# A nanobody against a Methanobrevibacter single-stranded DNA-binding protein

The target was a single-stranded DNA-binding protein from Methanobrevibacter sp., or possibly one domain of it. The site lay across several β-strands and their neighbouring loops, and the binder was a nanobody.

Target sequence: MANINQVVLEGNLVKAAELSRWNDGTPYCRFTLANNESYKDKDGNWIDIPSFIDCVCKGAYAESMHKHLLKGRHITITGRIKQSRWTDEAGNKRSAIVIKVNEISLSPGSFQKEGQGLQQNQNQTPAQNQYQNNEPEYDAEADYVDSDIPF

Starting nanobody: QVQLVESGGGLVQAGGSLRLACIASGRTSDILAMAWFRQAPGKEREFVAAILDYNGNTYYGESVKGRFTISRDNAKNTVYLQMNRLKPEDTAVYFCAADGGGSGISVISDGYDFWGQGTQVTVSS

In silico complex, binder last:
């Protein structure tokens, strides 16, 4: 019988999500959330200390959500914890905890107002789902094969 | 696969300054945070400072706040630790660390993915 594995996390994307495809054409979207814990320092000031949590979302849902998953965007996700393992190009064994995302809730009120922040809004220049390259340089194949590494 | 090499350690008199550098090589585009830790003989490894890639925020251990400054070069391959008003208590081996995609670890904990070999800083009284 499968054990319970559920997670709900809230955080901000540390960079724009990356949309890619597995060999069978299935889209998947990778992103990392900064999840903050607040602590009171010795001076009584609150400080936010982040942890970085890697997330993967797959399927048509991932493709449709990708355009909204911009750097700095605040979101809440639900999903399951998976350990991802792989061997890098140098032969070193690597592992990471990844959240397999089921649902993404976009937080309201995160607007770049035209006329207010005159910094450029080109953060919406995505590498769309036409990014057909199947050899992500980092760990997409490890994430795809789940965490069951024979080594 | 990220390699980290520290430099800039040495012997300095109390009240002096040193600037440490940590040069990252390999797959550096995935680094989310870089940090400095230190370990004095007989003590646990202590968080010194961290800098985040995505927003540039910096964090400091209580014992160094106001005296040390962490910074990063434009290429994000090199992180510096400017250490001012050094005290004998700052004597330790200083380690550079980088988080290359690990999950669930606070940026102030010593659970970073990659570590340098360390550089000795000795502050004489």
């Amino acid at each position: 019988m499968a054990n319970i594995n559920q997670v709900v996390l809230e955080g901000n994307l540390v960079k724009a999500a990356e949309l890619s495809r597995w060999n069978d054409g299935t889209p998947y979207c990778r992103f990392t959330l900064a999840n903050n814990e607040s602590y009171k320092d010795k001076d009584g000031n609150w400080i936010d200390i982040p942890s970085f949590i890697d997330c993967v979302c797959k399927g048509a849902y991932a493709e449709s959500m990708h355009k909204h998953l911009l750097k700095g965007r605040h979101i809440t996700i639900t999903g399951r914890i998976k350990q991802s393992r792989w061997t890098d190009e140098a032969g070193n064994k690597r592992s990471a905890i990844v959240i397999k995302v089921n649902e993404i809730s976009l937080s309201p009120g995160s607007f770049q107002k035209e006329g207010q922040g005159l910094q450029q809004n080109q953060n919406q220049t995505p590498a769309q789902n036409q990014y057909q390259n199947n050899e992500p340089e980092y760990d997409a194949e490890a994430d795809y094969v789940d965490s069951d590494i024979p080594f | 696969q990220v390699q980290l090499v520290e430099s800039g350690g040495g012997l300095v008199q109390a009240g002096g300054s040193l600037r440490l550098a940590c040069i990252a090589s390999g797959r550096t585009s995935d680094i989310l945070a870089m940090a400095w830790f230190r370990q004095a003989p007989g003590k646990e490894r202590e968080f010194v400072a961290a800098i985040l890639d995505y927003n540039g925020n910096t964090y400091y251990g209580e014992s160094v706040k106001g005296r040390f400054t962490i910074s990063r070069d434009n290429a994000k391959n090199t992180v510096y630790l400017q250490m001012n008003r050094l005290k004998p208590e700052d004597t330790a081996v200083y380690f550079c660390a980088a988080d290359g995609g690990g999950s669930g670890i606070s940026v102030i904990s010593d659970g970073y993915d990659f570590w340098g070999q360390g550089t000795q800083v000795t502050v004489s009284s």

Numbering runs sequentially along each chain and follows no antibody scheme. All structures and outcomes were computed, with each effect judged by comparing predicted interfaces, and nothing was measured.

In the starting model, the binder's CDR3 ran along the target strand carrying Pro50, Ser51 and Phe52, hydrogen-bonding to it through the backbone. CDR1 and CDR2 also packed around the target's Phe52, while the binder's framework Lys65 formed a salt bridge with the target's Asp41.

## CDR2 at the target's Ile49 and Pro50

Round 1 put threonine in place of the binder's Tyr59, which packed on the target's Ile49 and Pro50 and hydrogen-bonded to the backbone of Asp48. With threonine in the binder, predicted affinity fell, and tyrosine stayed. The variant could not be placed reliably on the target, so there were no new contacts to read. Threonine was probably too short to cover the same surface.

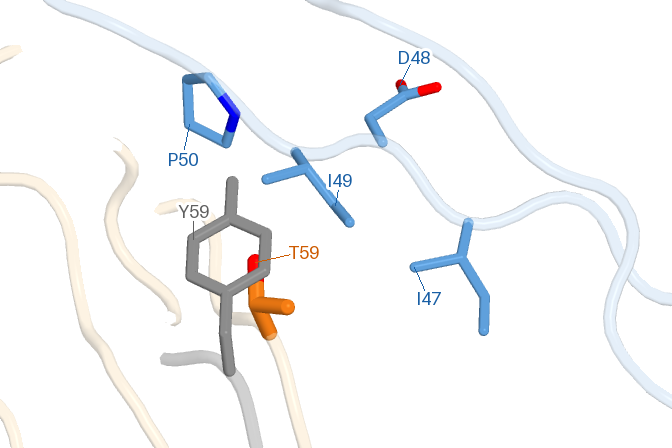
Threonine in place of the binder's Tyr59 near the target's Asp48, Ile49 and Pro50, with the old side chain gray, the new one orange and target residues blue. The close-ups each come from a single predicted structure, whose polar contacts are dashed; only those that persist from model to model count as bonds in the text.

Round 2 tried arginine in place of the same Tyr59. For this variant, the predicted strength of binding shrank, and again the pose was uncertain. Arginine has the reach that threonine lacks, so the two results suggested that the flat aromatic ring mattered more than length.

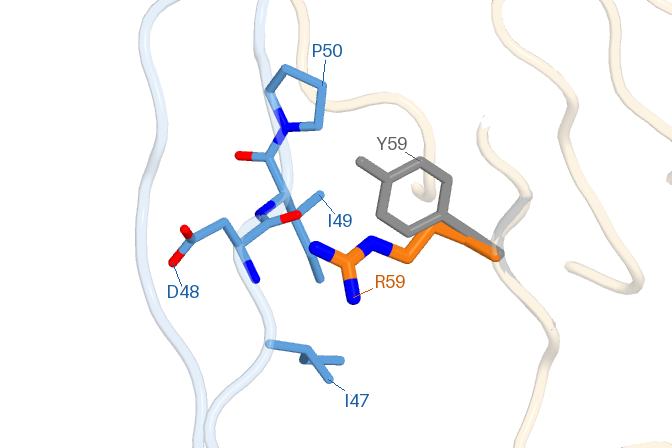
Arginine in place of the binder's Tyr59, laid onto the earlier design's pose beside the target's Asp48, Ile49 and Pro50.

## CDR3 along the Phe52 strand

Round 3 put isoleucine in place of the binder's Asp99, which only grazed the target's Phe52. Swapped into the starting design, it greatly boosted predicted binding, and this became the best design so far. Ile99 packed on Phe52, while the binder's Ala33 lost its contact with that ring. The binder's Gly102 gained a backbone-to-backbone hydrogen bond with the target's Asp54, and its Gly104 a backbone hydrogen bond to the target's Ser51. A carboxylate is costly to bury beside a phenyl ring, so a hydrocarbon probably suited the spot and helped the loop settle.

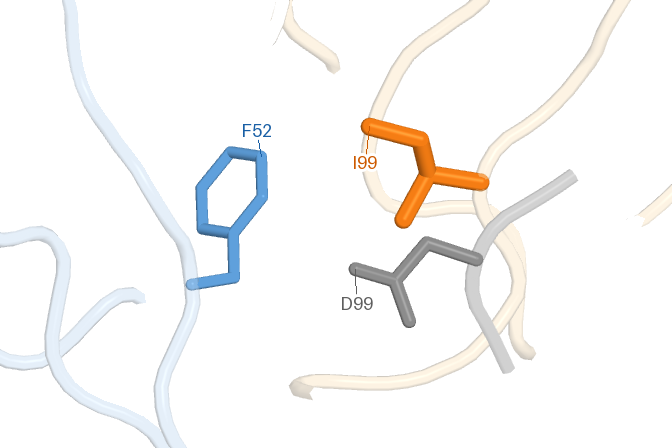
Isoleucine in place of the binder's Asp99, with the target's Phe52.

Round 4 put phenylalanine in place of the binder's Gly102, whose backbone hydrogen-bonded to the target's Asp54. That made for a much worse binder in the prediction, and glycine was kept. No dependable pose emerged, but a bulky ring plausibly had no room where the two chains came so close.

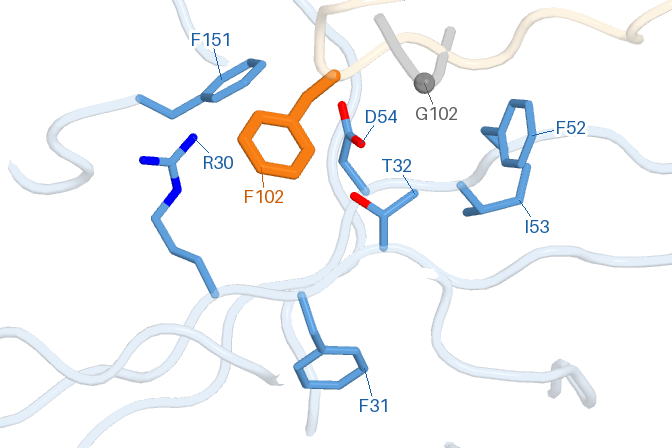
Phenylalanine in place of the binder's Gly102, with the target's Thr32, Phe52, Ile53 and Asp54.

Round 5 combined valine in place of the binder's Ser103 with leucine in place of its Val107. Ser103 paired with the backbone of the target's Phe52, while Val107 paired with that of Pro50 and packed on both residues. Compared with the best design so far, the computed outcome was strongly negative, and both were dropped. The model found no convincing arrangement. Either substitution might have disturbed the pairing, and their effects could not be separated.

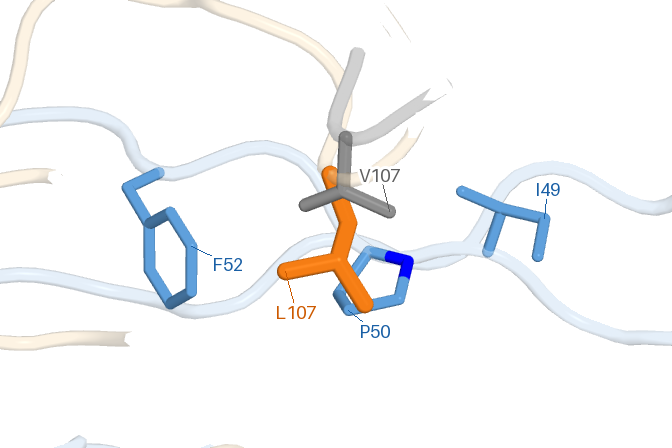
Leucine in place of the binder's Val107, with the target's Ile49, Pro50 and Phe52.

Round 6 changed Ser103, the binder residue paired with the target's Phe52, on its own, this time to isoleucine. The model made this binder likely looser than the best design so far, so serine stayed. Ile103 kept its backbone bond, but the neighbouring glycines lost theirs to the target's Asp54 and Ser51. A branched side chain may have distorted this stretch, which would also fit the valine result.

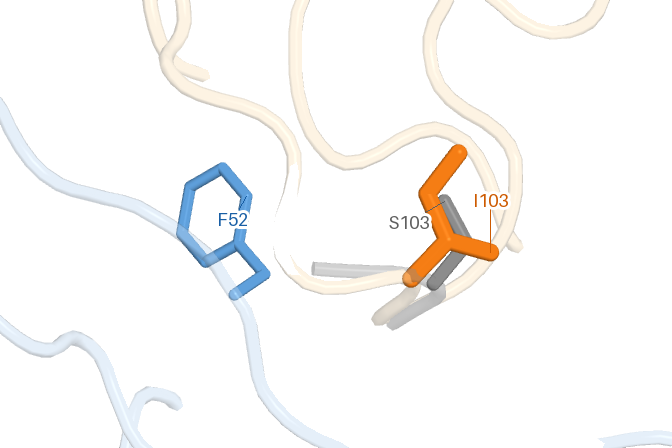
Isoleucine in place of the binder's Ser103, with the target's Phe52.

## The loops around the target's Val14 and Phe52

Round 7 put leucine in place of the binder's Tyr54, which packed on the target's Val14, Ala34 and Phe52. With leucine there, predicted affinity fell steeply, and tyrosine was retained. Leu54 touched the target's Val14 and Lys71 but no longer Ala34 or Phe52. The binder's Leu52 also left Phe52, and the glycine bonds to the target's Asp54 and Ser51 disappeared. Gains elsewhere, including a salt bridge from the binder's Asp53 to Lys71, did not compensate. Leucine apparently could not span the patch as the ring had.

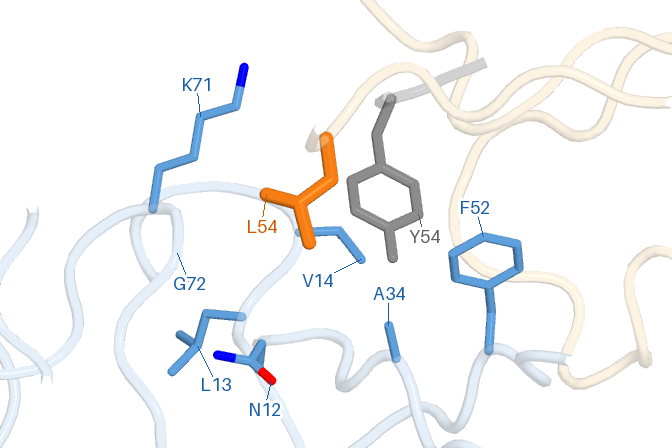
Leucine in place of the binder's Tyr54, with the target's Val14, Ala34, Phe52 and Lys71.

Round 8 paired arginine in place of the binder's Ile105 with proline in place of its Ile108. The former had brushed the target's Pro50, Ser51 and Phe52, and the latter packed on Ile49. The predicted strength of binding shrank sharply, and neither was kept. The pose was too uncertain to interpret. Proline could have bent the loop, or arginine brought charge too near a nonpolar surface, but neither was tested alone.

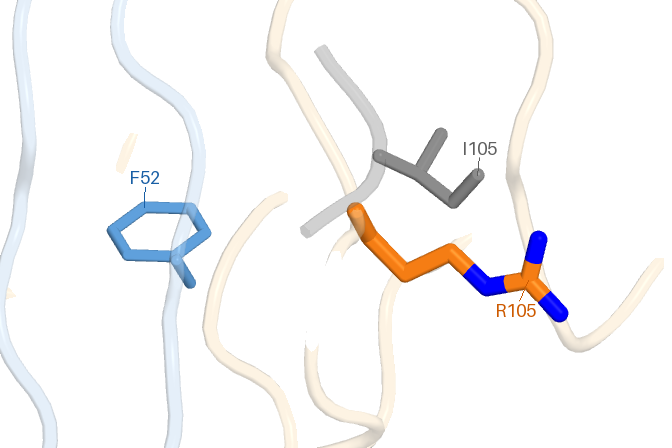
Arginine in place of the binder's Ile105, laid onto the earlier design's pose with the target's Phe52.

Round 9 put alanine in place of the binder's Gly102, the backbone partner of the target's Asp54. Swapped into the best design so far, it impaired predicted binding and was set aside. Ala102 only skimmed the target's Phe52 and Asp54. The binder's Leu52 and Tyr54 came off Phe52, its Ser103 lost the backbone bond there, and its Lys76 approached the like charge of the target's Lys71. Together with the phenylalanine result, this suggested that the position needed glycine's small size or backbone freedom.

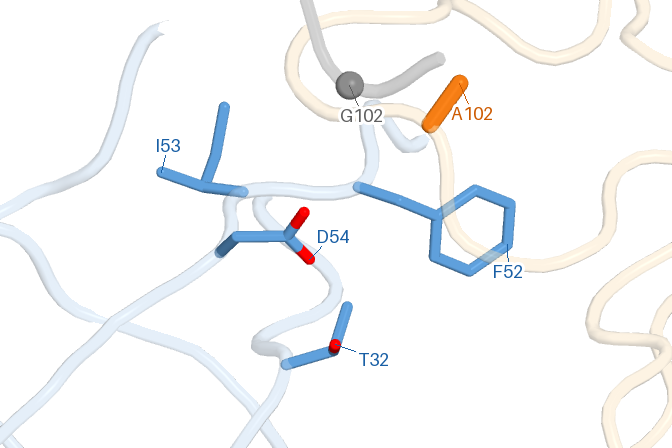
Alanine in place of the binder's Gly102, with the target's Thr32, Phe52, Ile53 and Asp54.

Round 10 put isoleucine in place of the binder's Leu32, which rested on the target's Phe52. This made for a better predicted binder, and it became the best design so far. The pose shifted, and Ile32 packed on both Val14 and Phe52. The binder's Asp30 and Asp53 formed salt bridges with the target's Lys15 and Lys71, respectively, and its Tyr54 traded Phe52 for the target's Asn12. The glycine bonds to the target's Asp54 and Ser51 were lost. Moving the side-chain branch nearer the backbone seemed to allow a seating whose packing and charge pairs outweighed that loss.

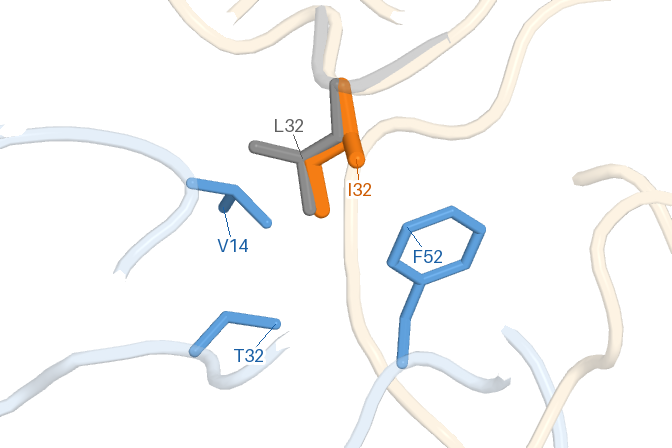
Isoleucine in place of the binder's Leu32, with the old binder laid onto the new pose beside the target's Val14, Thr32 and Phe52.

## The middle of CDR3 and its surroundings

Round 11 put leucine in place of the binder's Gly104, which paired with the backbone of the target's Phe52. Against the best design so far, the computed outcome was negative, and glycine stayed. Leu104 kept that bond and added packing on the target's Ile53, in a shifted pose. The contacts did not explain the loss, though the loop may have needed glycine's flexibility.

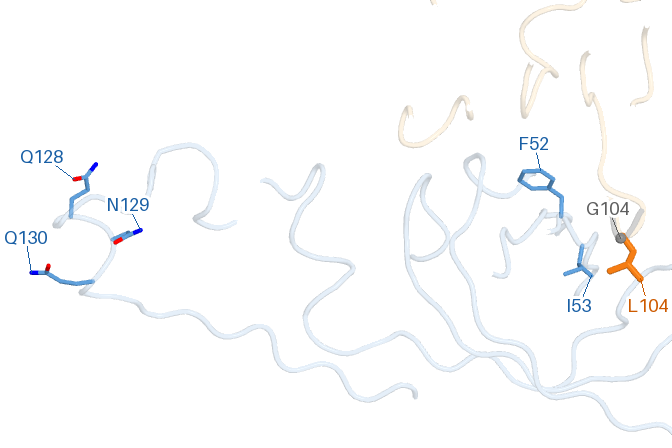
Leucine in place of the binder's Gly104, with the target's Phe52 and Ile53.

Round 12 combined tryptophan in place of the binder's Asp53 with arginine in place of its Ile105. Asp53 had formed the salt bridge to the target's Lys71, and Ile105 now paired with the backbone of Phe52. The variant was predicted to bind more loosely and was not carried forward. In a shifted pose, Trp53 found no lasting partner and Arg105 only brushed the target strand. The binder's Tyr54 regained Phe52 but left the target's Asn12, Ala34 and Lys71. Losing either the salt bridge or the backbone bond could have been responsible.

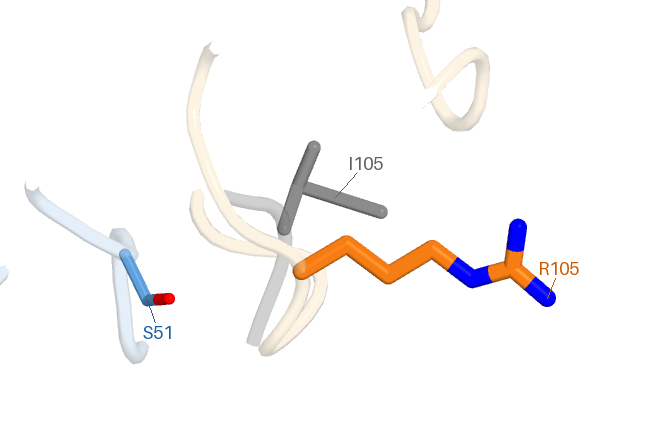
Arginine in place of the binder's Ile105, with the old binder laid onto the new pose beside the target's Ser51.

Round 13 put glutamine in place of the binder's Ile105, again at the backbone pairing with the target's Phe52. Predicted affinity held about level, and the best design so far was unchanged. Gln105 made the same bond, suggesting that this position worked mainly through its backbone and did not require a hydrophobic side chain.

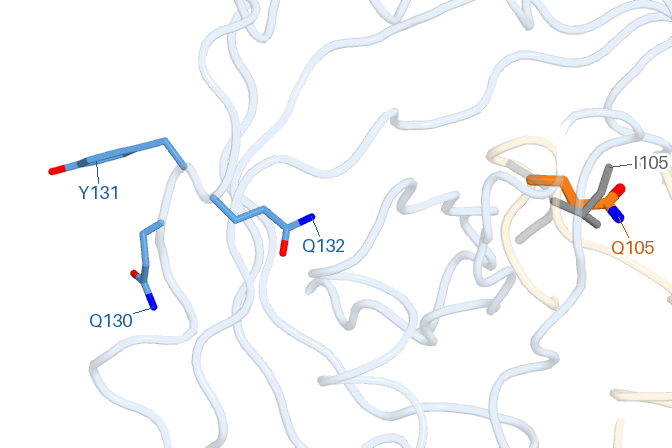
Glutamine in place of the binder's Ile105, with the target's Gln130, Tyr131 and Gln132.

## The flanks of CDR3

Round 14 put isoleucine in place of the binder's Asp113, which had no persistent contact with the target. For this variant, the computed strength of binding shrank, and aspartate stayed. The pose moved, but Ile113 found no partner either. Direct contacts offered no explanation, although the aspartate may have helped shape the loop.

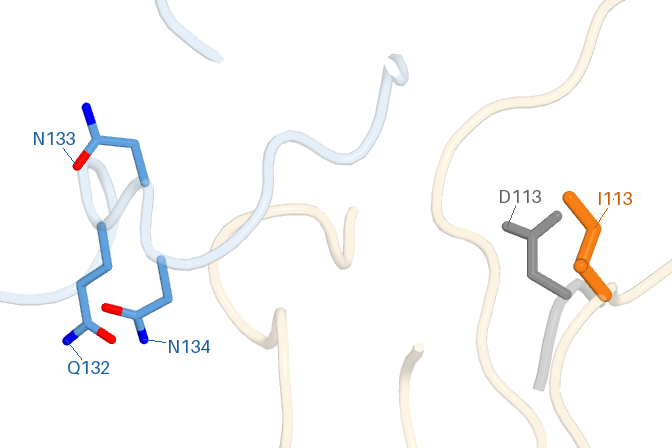
Isoleucine in place of the binder's Asp113, with the target's Gln132, Asn133 and Asn134.

Round 15 combined serine in place of the binder's Gly100 with valine in place of its Tyr112, neither of which touched the target consistently. Swapped in together, they impaired predicted binding and were dropped. The new residues also stayed clear of the target, but the pose shifted. The binder's Gly104 and Ile105 lost their backbone bonds to the target's Phe52, and its Lys65 lost the salt bridge to Asp41, while its Tyr59 and Glu62 picked up contacts. One or both substitutions probably altered how CDR3 was supported.

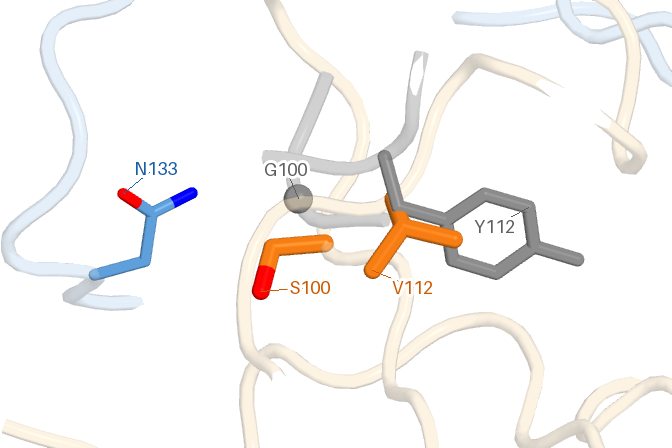
Serine in place of the binder's Gly100 and valine in place of its Tyr112, with the target's Asn133.

Round 16 combined threonine in place of the binder's Gly100, which had no regular target partner, with glutamine in place of its Ile105, which paired with the target's Phe52. The pair made for a better predicted binder, and both were kept. Thr100 made no steady contact and Gln105 preserved the backbone bond, but the pose shifted and the binder's Gly102 recovered its pairing with the target's Asp54. Since glutamine alone had been neutral, the gain probably came from threonine shaping the loop, by itself or together with glutamine.

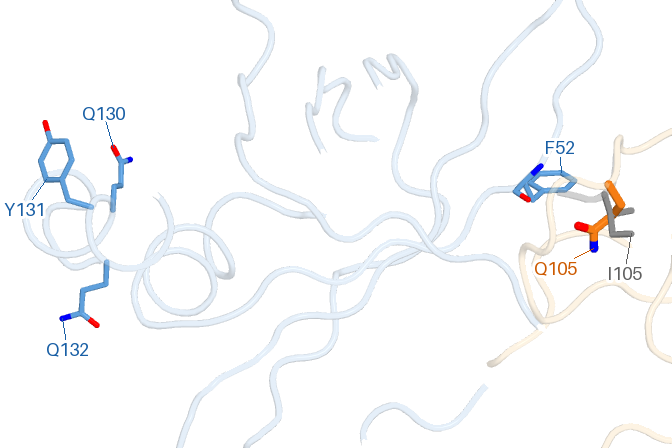
Glutamine in place of the binder's Ile105, with the target's Phe52, Gln130, Tyr131 and Gln132.

## The whole interface

The best design overall came from round 16 and differed from the start at Ile32, Ile99, Thr100 and Gln105. It was predicted to bind far better than the starting nanobody, with a confidently modelled interface.

Final nanobody: QVQLVESGGGLVQAGGSLRLACIASGRTSDIIAMAWFRQAPGKEREFVAAILDYNGNTYYGESVKGRFTISRDNAKNTVYLQMNRLKPEDTAVYFCAAITGGSGQSVISDGYDFWGQGTQVTVSS

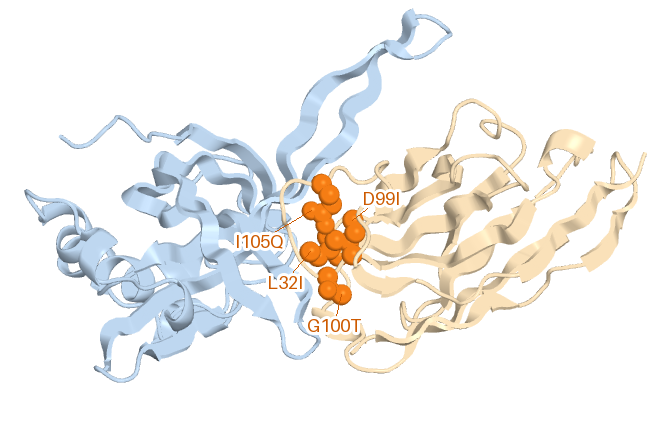
The final complex, with the target pale blue, the binder pale orange and the side chains that differ from the start as orange spheres.

The predictions favored a binder that surrounded the target's Phe52 with aliphatic side chains, notably isoleucines at 32 and 99, alongside Leu52 and Val107. They also favored two tyrosines in CDR2, with Tyr54 spread over the target's Asn12, Val14, Ala34, Lys71 and Gly72, and Tyr59 over Ile49 and Pro50. Around this core, the preferred model paired the binder's Asp30, Asp53 and Lys65 with the target's Lys15, Lys71 and Asp41, respectively, though no round isolated those charges.

In CDR3, the predictions favored backbone pairing along the target strand from Pro50 to Asp54, with a slim Gly102, Ser103 and Gly104. The binder's position 105 accepted isoleucine or glutamine, the latter doing best with Thr100. The predictions argued against aspartate at binder position 99, added bulk from 102 to 104, giving up either tyrosine ring, and assuming that a residue such as Asp113 was free to change because it made no steady contact.